The target was a TNase-like domain-containing protein from Alphaproteobacteria.

Target sequence: MGRGTCVIDGDTIIVEREHIRIANIDAPEIGHPKCDAERRLGLVAKRRLAALMASGEIEISRGDPVNGRKKDRYGRTLATIYVDGIDVGETLVGEELARPWRGRREPWCN

Starting antibody Fv, with heavy (HC) and light (LC) chains each numbered sequentially: VH: QVQLVQSGAEVKKPGASVKVSCKAFGYTFTKQAMHWVRQAPGQGLEWVGWINPKSGKTNYAQKFQGRVTMTRDTSISTAYMELSRLRSDDTAVYYCARLGKTNWAFGIWGQGTMVTVSS VL: DIQMTQSPSSVSASVGDRVTIACRASESIYNLLNWYQQRPGKAPQLLIYAARRLESGVPSRFSGSGSGTDFTLTINSLQPEDFATYYCQQYLDYSLTFGGGTKLEIK

Backbone model:
Amino acid sequence: MGRGTCVIDGDTIIVEREHIRIANIDAPEIGHPKCDAERRLGLVAKRRLAALMASGEIEISRGDPVNGRKKDRYGRTLATIYVDGIDVGETLVGEELARPWRGRREPWCN
Amino acid sequence: QVQLVQSGAEVKKPGASVKVSCKAFGYTFTKQAMHWVRQAPGQGLEWVGWINPKSGKTNYAQKFQGRVTMTRDTSISTAYMELSRLRSDDTAVYYCARLGKTNWAFGIWGQGTMVTVSS
Amino acid sequence: DIQMTQSPSSVSASVGDRVTIACRASESIYNLLNWYQQRPGKAPQLLIYAARRLESGVPSRFSGSGSGTDFTLTINSLQPEDFATYYCQQYLDYSLTFGGGTKLEIK
């Protein structure tokens, strides 16, 4: 874990009281999952993101890289997160713990 | 090409300290965490911890808390691991290792440093 | 800590054989598992990451499979240079752990 950093789920973190939504991905839900499999995978994704955030130097590139938007409809900061120059969102997608964000949530359940 | 070169073998008595160095070549030293892994003779691999070379922040495996100190000198691209209050069961080869550029696996390893702790 | 158990602890095999090595995690690590090869007197070398992805330069006779808690490394058509010790390693957490190793010996 980085200083002042808390991982909420696989695509949401808090850094020094700033709520950040990782803009380029969609992770399985933990709080309101549609099935047990989604919740379980979401817990893995959360745990993995925490490990990534703790493993090196964090860089936050604020703004949605596609459209430049600064915040989502819930007031969370949209950002891309890097650790040691590696995009953690792309890491989670490559590990099948998240999917690329395509403008809407896609199902994690059958 | 990327390479990690470690200091030479050490022989120590119980209660002493040892400091192993790991010099990095072929990449920007401050951009990648440096990990340390040890291997006792005839045994498996054991993660010791990592250091962020840019910030100097460290994270140690619980069993080494209080006995290990990881440092670095960015001017010579060198990481250090110091283990204090040595015991005979600290006898091992100590490796530095770095994550690969596109994966979260140890793709680059130093050659290892044998540390022998004996009376 | 996530415990990693490898089996068997050693295997005797001949050149040309097919060998499988097992690794079990004490809890689900999804696909977050690496495999390393270590030749005597040498540092470990990465073979496979993310359970089944081959590292660049690793021969295609190596393959990995599994997810969750049960993983295997397979070597098809064993070569003389493959006689080494093989380790699995989980990377779900920042408290990394390795399996105990499987020594592959020439018969």
């Amino acid at each position: 874990m980085g200083r002042g950093t808390c991982v909420i789920d696989g695509d949401t973190i808090i850094v020094e009281r700033e709520h950040i939504r990782i803009a380029n991905i969609d992770a399985p839900e933990i709080g309101h999952p549609k099935c047990d499999a989604e919740r379980r995978l979401g817990l893995v994704a959360k745990r993995r993101l925490a490990a990534l955030m703790a493993s090196g130097e964090i860089e936050i590139s604020r703004g949605d890289p596609v459209n430049g938007r600064k915040k989502d409809r819930y007031g969370r900061t949209l950002a891309t997160i890097y650790v040691d120059g590696i995009d953690v969102g792309e890491t989670l997608v490559g590990e099948e713990l998240a999917r690329p964000w395509r403008g809407r949530r896609e199902p994690w359940c059958n | 090409q990327v390479q990690l070169v470690q200091s030479g073998a050490e022989v120590k008595k119980p209660g002493a300290s040892v400091k192993v160095s790991c010099k990095a070549f072929g990449y920007t030293f401050t951009k990648q965490a440096m990990h340390w892994v040890r291997q006792a003779p005839g045994q498996g691999l054991e993660w010791v911890g990592w250091i962020n070379p840019k910030s100097g922040k460290t994270n140690y495996a619980q069993k080494f808390q209080g006995r290990v100190t990881m440092t670095r000198d960015t001017s010579i691209s060198t990481a250090y691991m110091e283990l204090s209050r040595l015991r005979s069961d600290d006898t091992a080869v100590y490796y530095c290792a770095r994550l690969g550029k596109t994966n979260w696996a140890f793709g680059i390893w130093g050659q290892g440093t044998m540390v022998t702790v004996s009376s | 800590d996530i415990q990693m158990t490898q089996s068997p602890s050693s295997v005797s095999a001949s050149v040309g054989d097919r060998v499988t090595i097992a690794c079990r995690a004490s809890e689900s690590i999804y696909n977050l598992l690496n495999w390393y090869q270590q030749r005597p007197g040498k540092a470990p070398q990465l073979l496979i990451y993310a359970a089944r992805r081959l590292e660049s330069g690793v021969p295609s006779r190596f393959s990995g499979s599994g997810s969750g808690t049960d993983f295997t490394l397979t070597i098809n058509s064993l070569q003389p240079e493959d006689f080494a010790t093989y380790y699995c390693q989980q990377y779900l957490d920042y408290s990394l752990t390795f399996g105990g190793g499987t020594k592959l010996e020439i018969k």

All structures and outcomes here were computed, with no assay behind any of them.

The first design combined HC K31R with LC L92V. The lysine had grazed target D84, while the leucine had rested against target R47 and R48. The short version for this pair: likely worse binding. No reliable pose emerged to show which substitution mattered, and the starting antibody remained the parent.

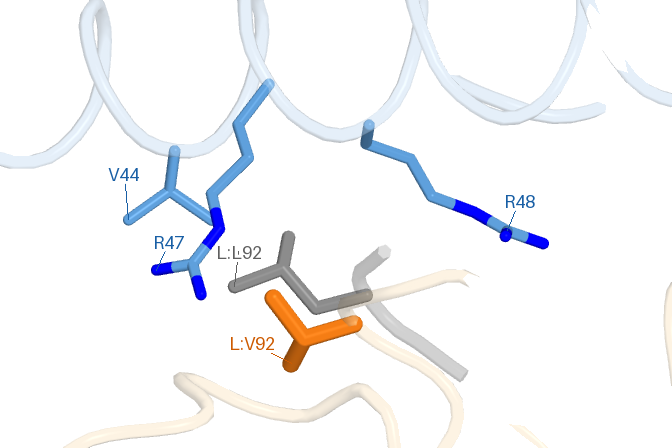
LC L92V beside target V44, R47 and R48, with the old side chain gray, the new one orange and target residues blue. Throughout, dashed lines are the polar contacts of just the one model drawn; a bond that most other predictions lack is treated as absent in the text.

LC L32T and Y91H changed two residues that lay against target R48. The leucine had also met target E95, and the tyrosine's backbone had hydrogen-bonded to R48. The prediction was impaired binding to the target. The complex could not be modelled with confidence, leaving the cause open.

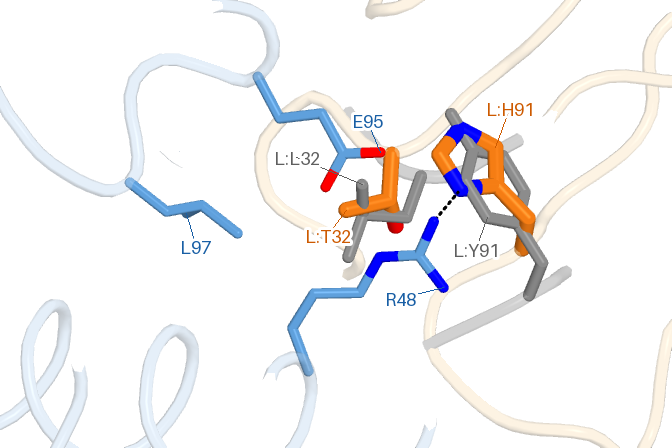
LC Y91H and L32T with target R48, E95 and L97.

LC N31G removed a CDR-L1 side chain that had hydrogen-bonded to the backbone of target E95. The computed call was worse. Again there was no dependable pose, although losing that bond or loosening the loop with glycine was a plausible cause.

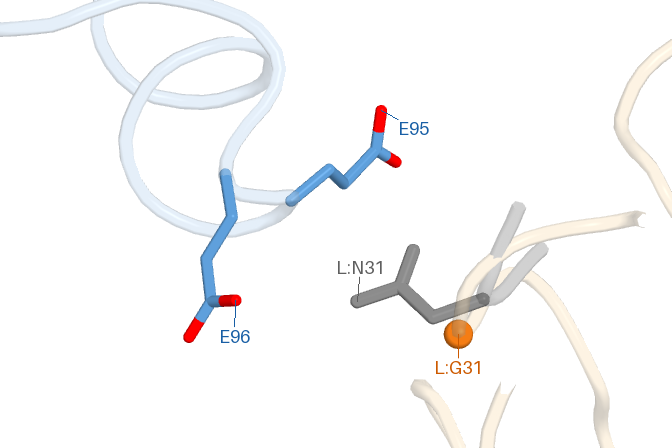
LC N31G near target E95 and E96.

HC W104S came with LC N31K. The CDR-H3 tryptophan had covered target R48, L52, S55, I86 and T91, hydrogen-bonding to T91, and the asparagine had held the target E95 backbone. In short, binding was likely better, and this design became the parent. The serine made only faint contacts, but the lysine formed a salt bridge with target E96, and LC L32 reached target L97. The new charge pair may have outweighed the lost packing, or removing bulk may have let the antibody settle differently.

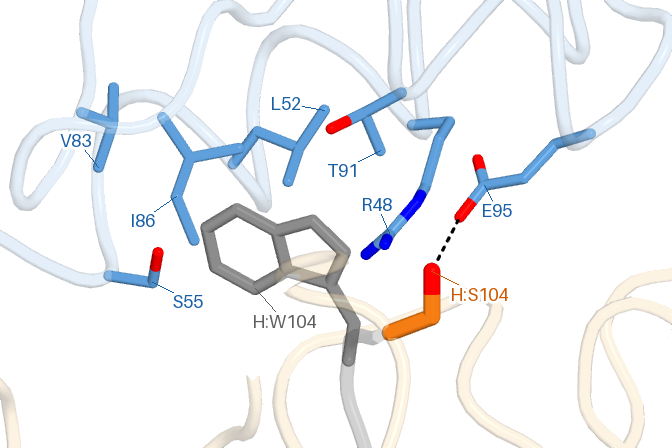
HC W104S among target R48, L52, S55, V83, I86, T91 and E95.

LC R53H and Y91R replaced an arginine bonded to the backbone of target G94 and a tyrosine lying against target R48. Modelling indicated essentially unaltered binding, so the parent stayed. The histidine hydrogen-bonded to target E96, while the new arginine bonded through its backbone to R48 but brought two positive charges close together. Gains and penalties may have cancelled.

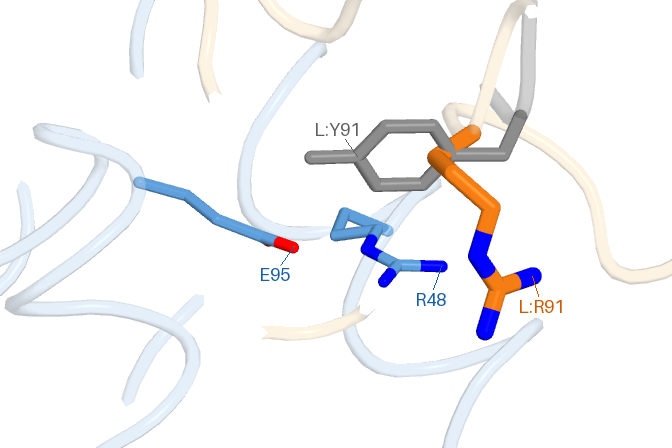
LC Y91R beside target R48 and E95.

HC K101M was paired with LC Y30I. The lysine had only brushed target I86, whereas the tyrosine had nestled against target L41, V44, E96 and L97 and bonded to the E96 backbone. The prediction came out worse. Methionine remained just as peripheral, and isoleucine retained only the contacts with L41 and L97. The salt bridge from LC R52 to target E96 also disappeared. These losses suggested the tyrosine substitution as the cause without isolating it.

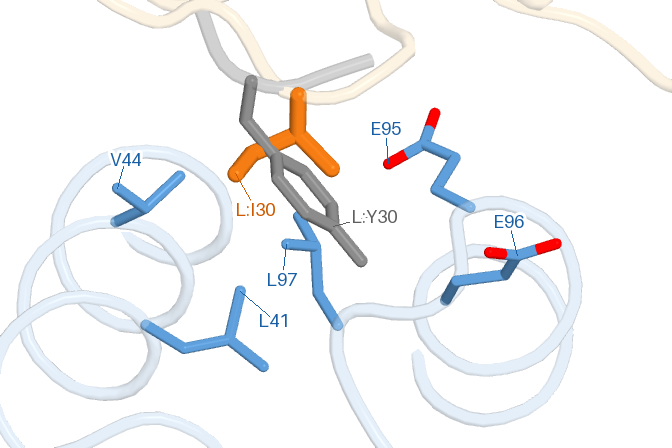
LC Y30I with target L41, V44, E95, E96 and L97.

HC A33S and LC Y91F altered an alanine loosely adjoining target S55 and D84 and the tyrosine against target R48. The short version: likely better binding, and both substitutions were carried forward. The serine hydrogen-bonded to the S55 backbone and, through its own backbone, to D84. Phenylalanine preserved the R48 packing and added a backbone bond to it. The extra hydrogen bonds probably helped, and the tyrosine hydroxyl seemed dispensable here.

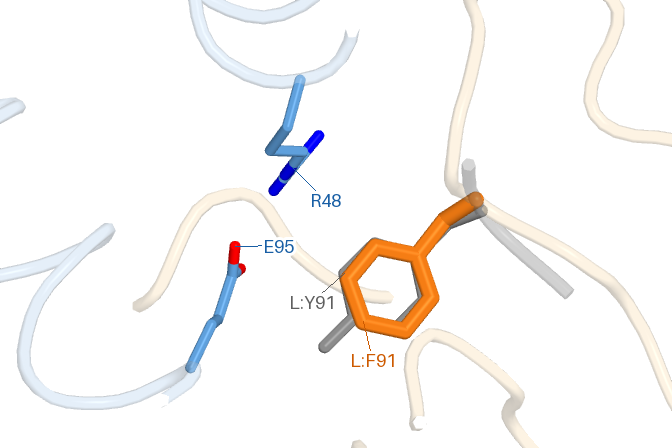
LC Y91F beside target R48 and E95.

LC L32T was then tried alone, shortening a side chain that had contacted target R48, E95 and L97. Predicted binding was about the same, and the leucine was retained. Threonine barely reached L97, but HC N103 now met target L52 and LC A50 met target E95, perhaps compensating for the lost surface.

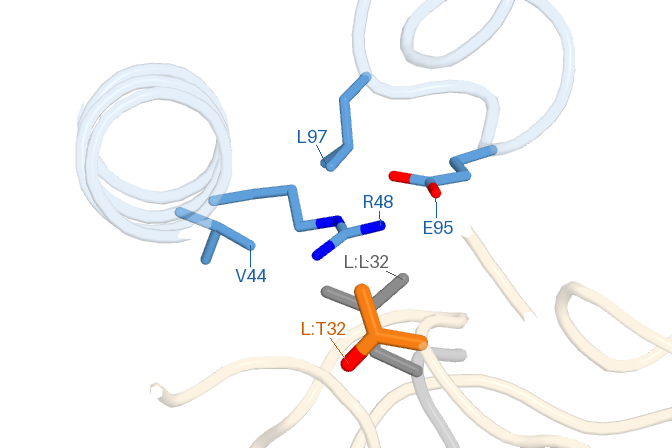
LC L32T among target V44, R48, E95 and L97.

LC Y30F and L92F introduced two phenylalanines. The tyrosine had lain against target L41, E96 and L97 and bonded to the E96 backbone; the leucine had contacted target R47. The computed verdict was worse. LC F30 kept the packing but, lacking a hydroxyl, lost the bond, while LC F92 touched target V44 and R47. HC N103 also lost its bond to the target V83 backbone. Either the missing hydroxyl or the added bulk could have been responsible.

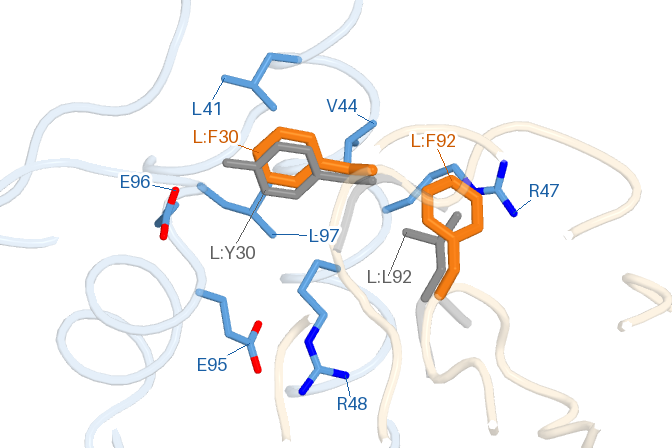
LC Y30F and L92F with target L41, V44, R47, R48, E95, E96 and L97.

HC K31H and LC E27D changed the lysine skimming target D84 and a glutamate salt-bridged to target R47. In brief, there was likely no change in binding, and neither was adopted. Histidine found no steady partner, aspartate maintained the bridge, and several hydrogen bonds shifted elsewhere. Charge appeared to matter more than length at LC position 27.

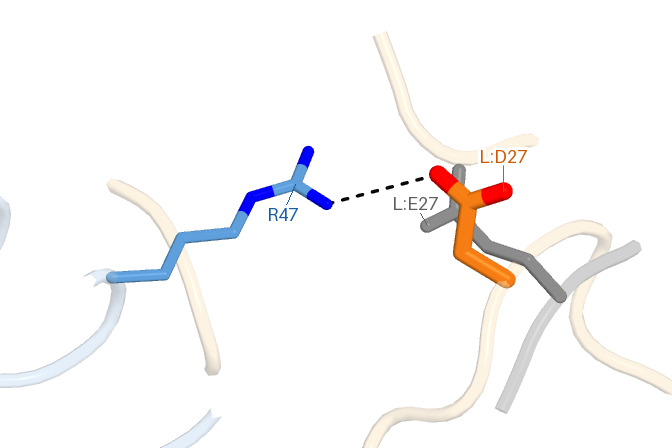
LC E27D beside target R47.

LC Y30I returned on its own, removing the ring that met target L41, E96 and L97 and the hydroxyl bonded to the E96 backbone. The model predicted severely impaired binding. Isoleucine made only glancing contacts, and HC N103 and S104 lost hydrogen bonds, although S104 gained one to target R48. A short, branched hydrophobe evidently could not replace a tyrosine that may also have steadied the wider interface.

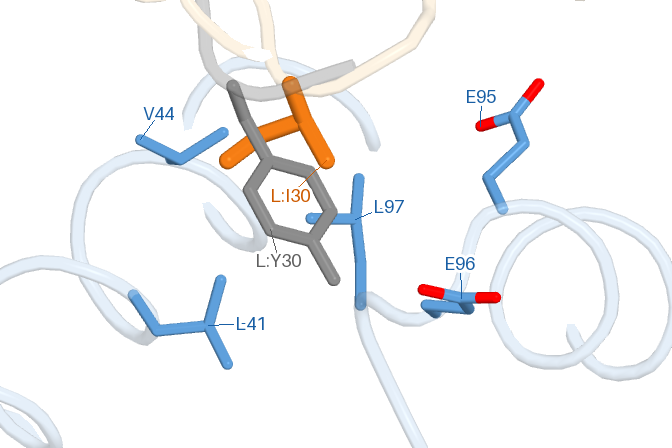
LC Y30I among target L41, V44, E95, E96 and L97.

HC N52S shortened a CDR-H2 residue that had scarcely touched target G56 and E57. The computed call was better, making this the new parent. Serine hydrogen-bonded to E57, although LC R53 lost a salt bridge with target E96. The compact side chain probably placed its hydroxyl where the carboxylate could accept a bond more readily than from the longer amide.

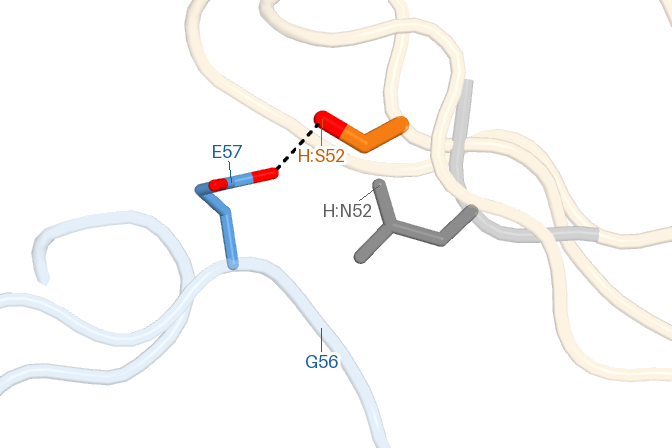
HC N52S near target G56 and E57.

LC E27S and L92D replaced the glutamate paired with target R47 and the leucine resting on target R47 and R48. The short version: likely much worse binding. Serine had no lasting contact, and although the new aspartate bridged to R47, neighbouring LC D93 lost its own bridge. Two charge pairs had thus become one, and nonpolar packing was gone, which together could explain the decline.

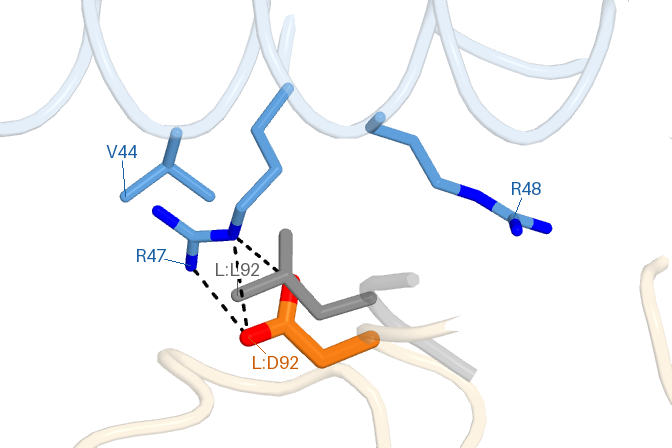
LC L92D with target V44, R47 and R48.

HC S52R accompanied LC Y30A. The serine had bonded to target E57, and the tyrosine had covered target L41, V44 and L97 while bonding to the E96 backbone. Modelled binding was greatly impaired. Arginine exchanged the E57 bond for bonds to the backbone of target A54 and G56, while alanine hardly reached the hydrophobic patch. Given the isolated LC Y30I result, losing the tyrosine was probably a major cause.

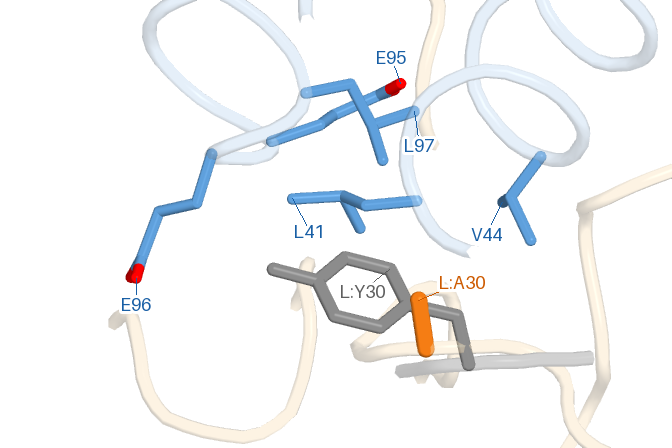
LC Y30A with target L41, V44, E95, E96 and L97.

HC Q32R and LC F91N changed a glutamine at the edge of target D84 and the phenylalanine that held target R48 through packing and a backbone bond. The prediction came out better, and both substitutions entered the parent. Arginine lay along target D84 and I86. Asparagine kept both R48 interactions and added a hydrogen bond to target E95, while the HC T102 backbone gained one to target T91. The longer reach of arginine and the polar amide may each have contributed.

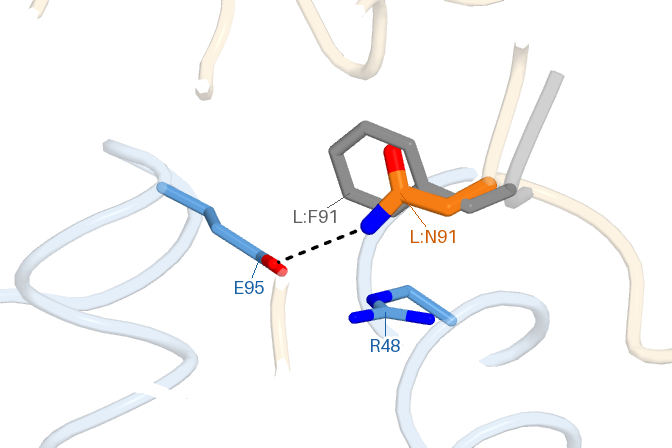
LC F91N beside target R48 and E95.

HC K101R exchanged one basic residue for another where CDR-H3 brushed target I86. In short, binding was likely unchanged, and the lysine stayed. Arginine made the same marginal contact, suggesting that this side chain contributed little to recognition.

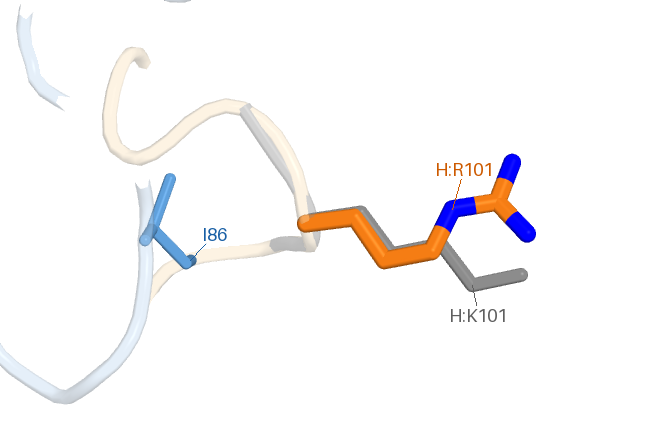
HC K101R near target I86.

HC S104R and LC E27Y replaced a serine hydrogen-bonded to target E95 and the glutamate bridged to target R47. The model indicated impaired binding. Arginine formed a salt bridge with E95 and contacted target T91 and G94, but LC A50 and N91 lost their E95 contacts. Tyrosine packed against and hydrogen-bonded to R47 without supplying a negative charge. Competition for E95, the lost charge pair, or both could have accounted for the result.

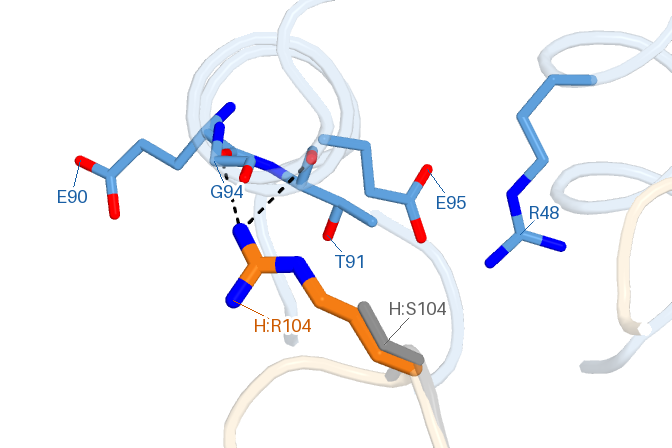
HC S104R among target R48, E90, T91, G94 and E95.

The best design carried HC Q32R, A33S, N52S and W104S with LC N31K and Y91N, the last reached by way of phenylalanine. It was predicted to bind far better than the starting antibody, and its interface was modelled with confidence.

Final sequence: VH: QVQLVQSGAEVKKPGASVKVSCKAFGYTFTKRSMHWVRQAPGQGLEWVGWISPKSGKTNYAQKFQGRVTMTRDTSISTAYMELSRLRSDDTAVYYCARLGKTNSAFGIWGQGTMVTVSS VL: DIQMTQSPSSVSASVGDRVTIACRASESIYKLLNWYQQRPGKAPQLLIYAARRLESGVPSRFSGSGSGTDFTLTINSLQPEDFATYYCQQNLDYSLTFGGGTKLEIK

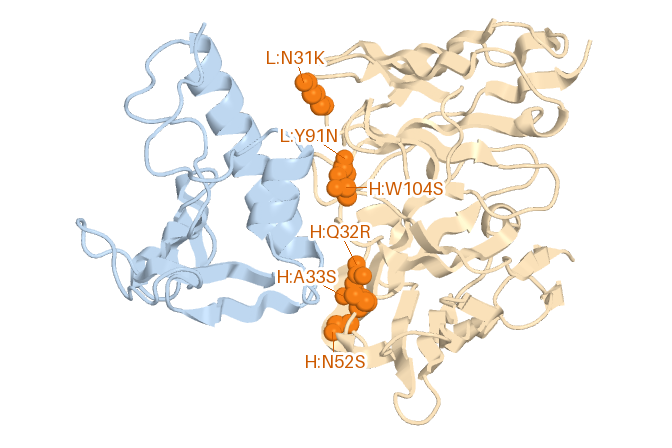
The whole final complex, with the target pale blue, the binder pale orange and side chains that differ from the start as orange spheres.

Against this target, the predictions most clearly favored tyrosine at LC 30, its ring covering target L41, V44 and L97 and its hydroxyl bonding to the E96 backbone. They also favored complementary charges: acids at LC 27 and 93 for target R47, and bases at LC 31, 52 and 53 for target E96. LC L92 supplied packing against R47, while LC N91 engaged both target R48 and E95, showing that an aromatic ring was unnecessary there.

On the heavy chain, the favored designs placed serines at 33, 52 and 104 to hydrogen-bond with target D84, E57 and E95, respectively, supported by contacts from HC R32, W50 and N103. Of the adopted substitutions, only HC N52S was tested alone.

The predictions argued against replacing LC Y30 or putting glycine at LC 31. Less certainly, because the substitutions came in pairs, they also disfavored removing the acid at LC 27, exchanging LC L92, and placing arginine at HC 52 or 104.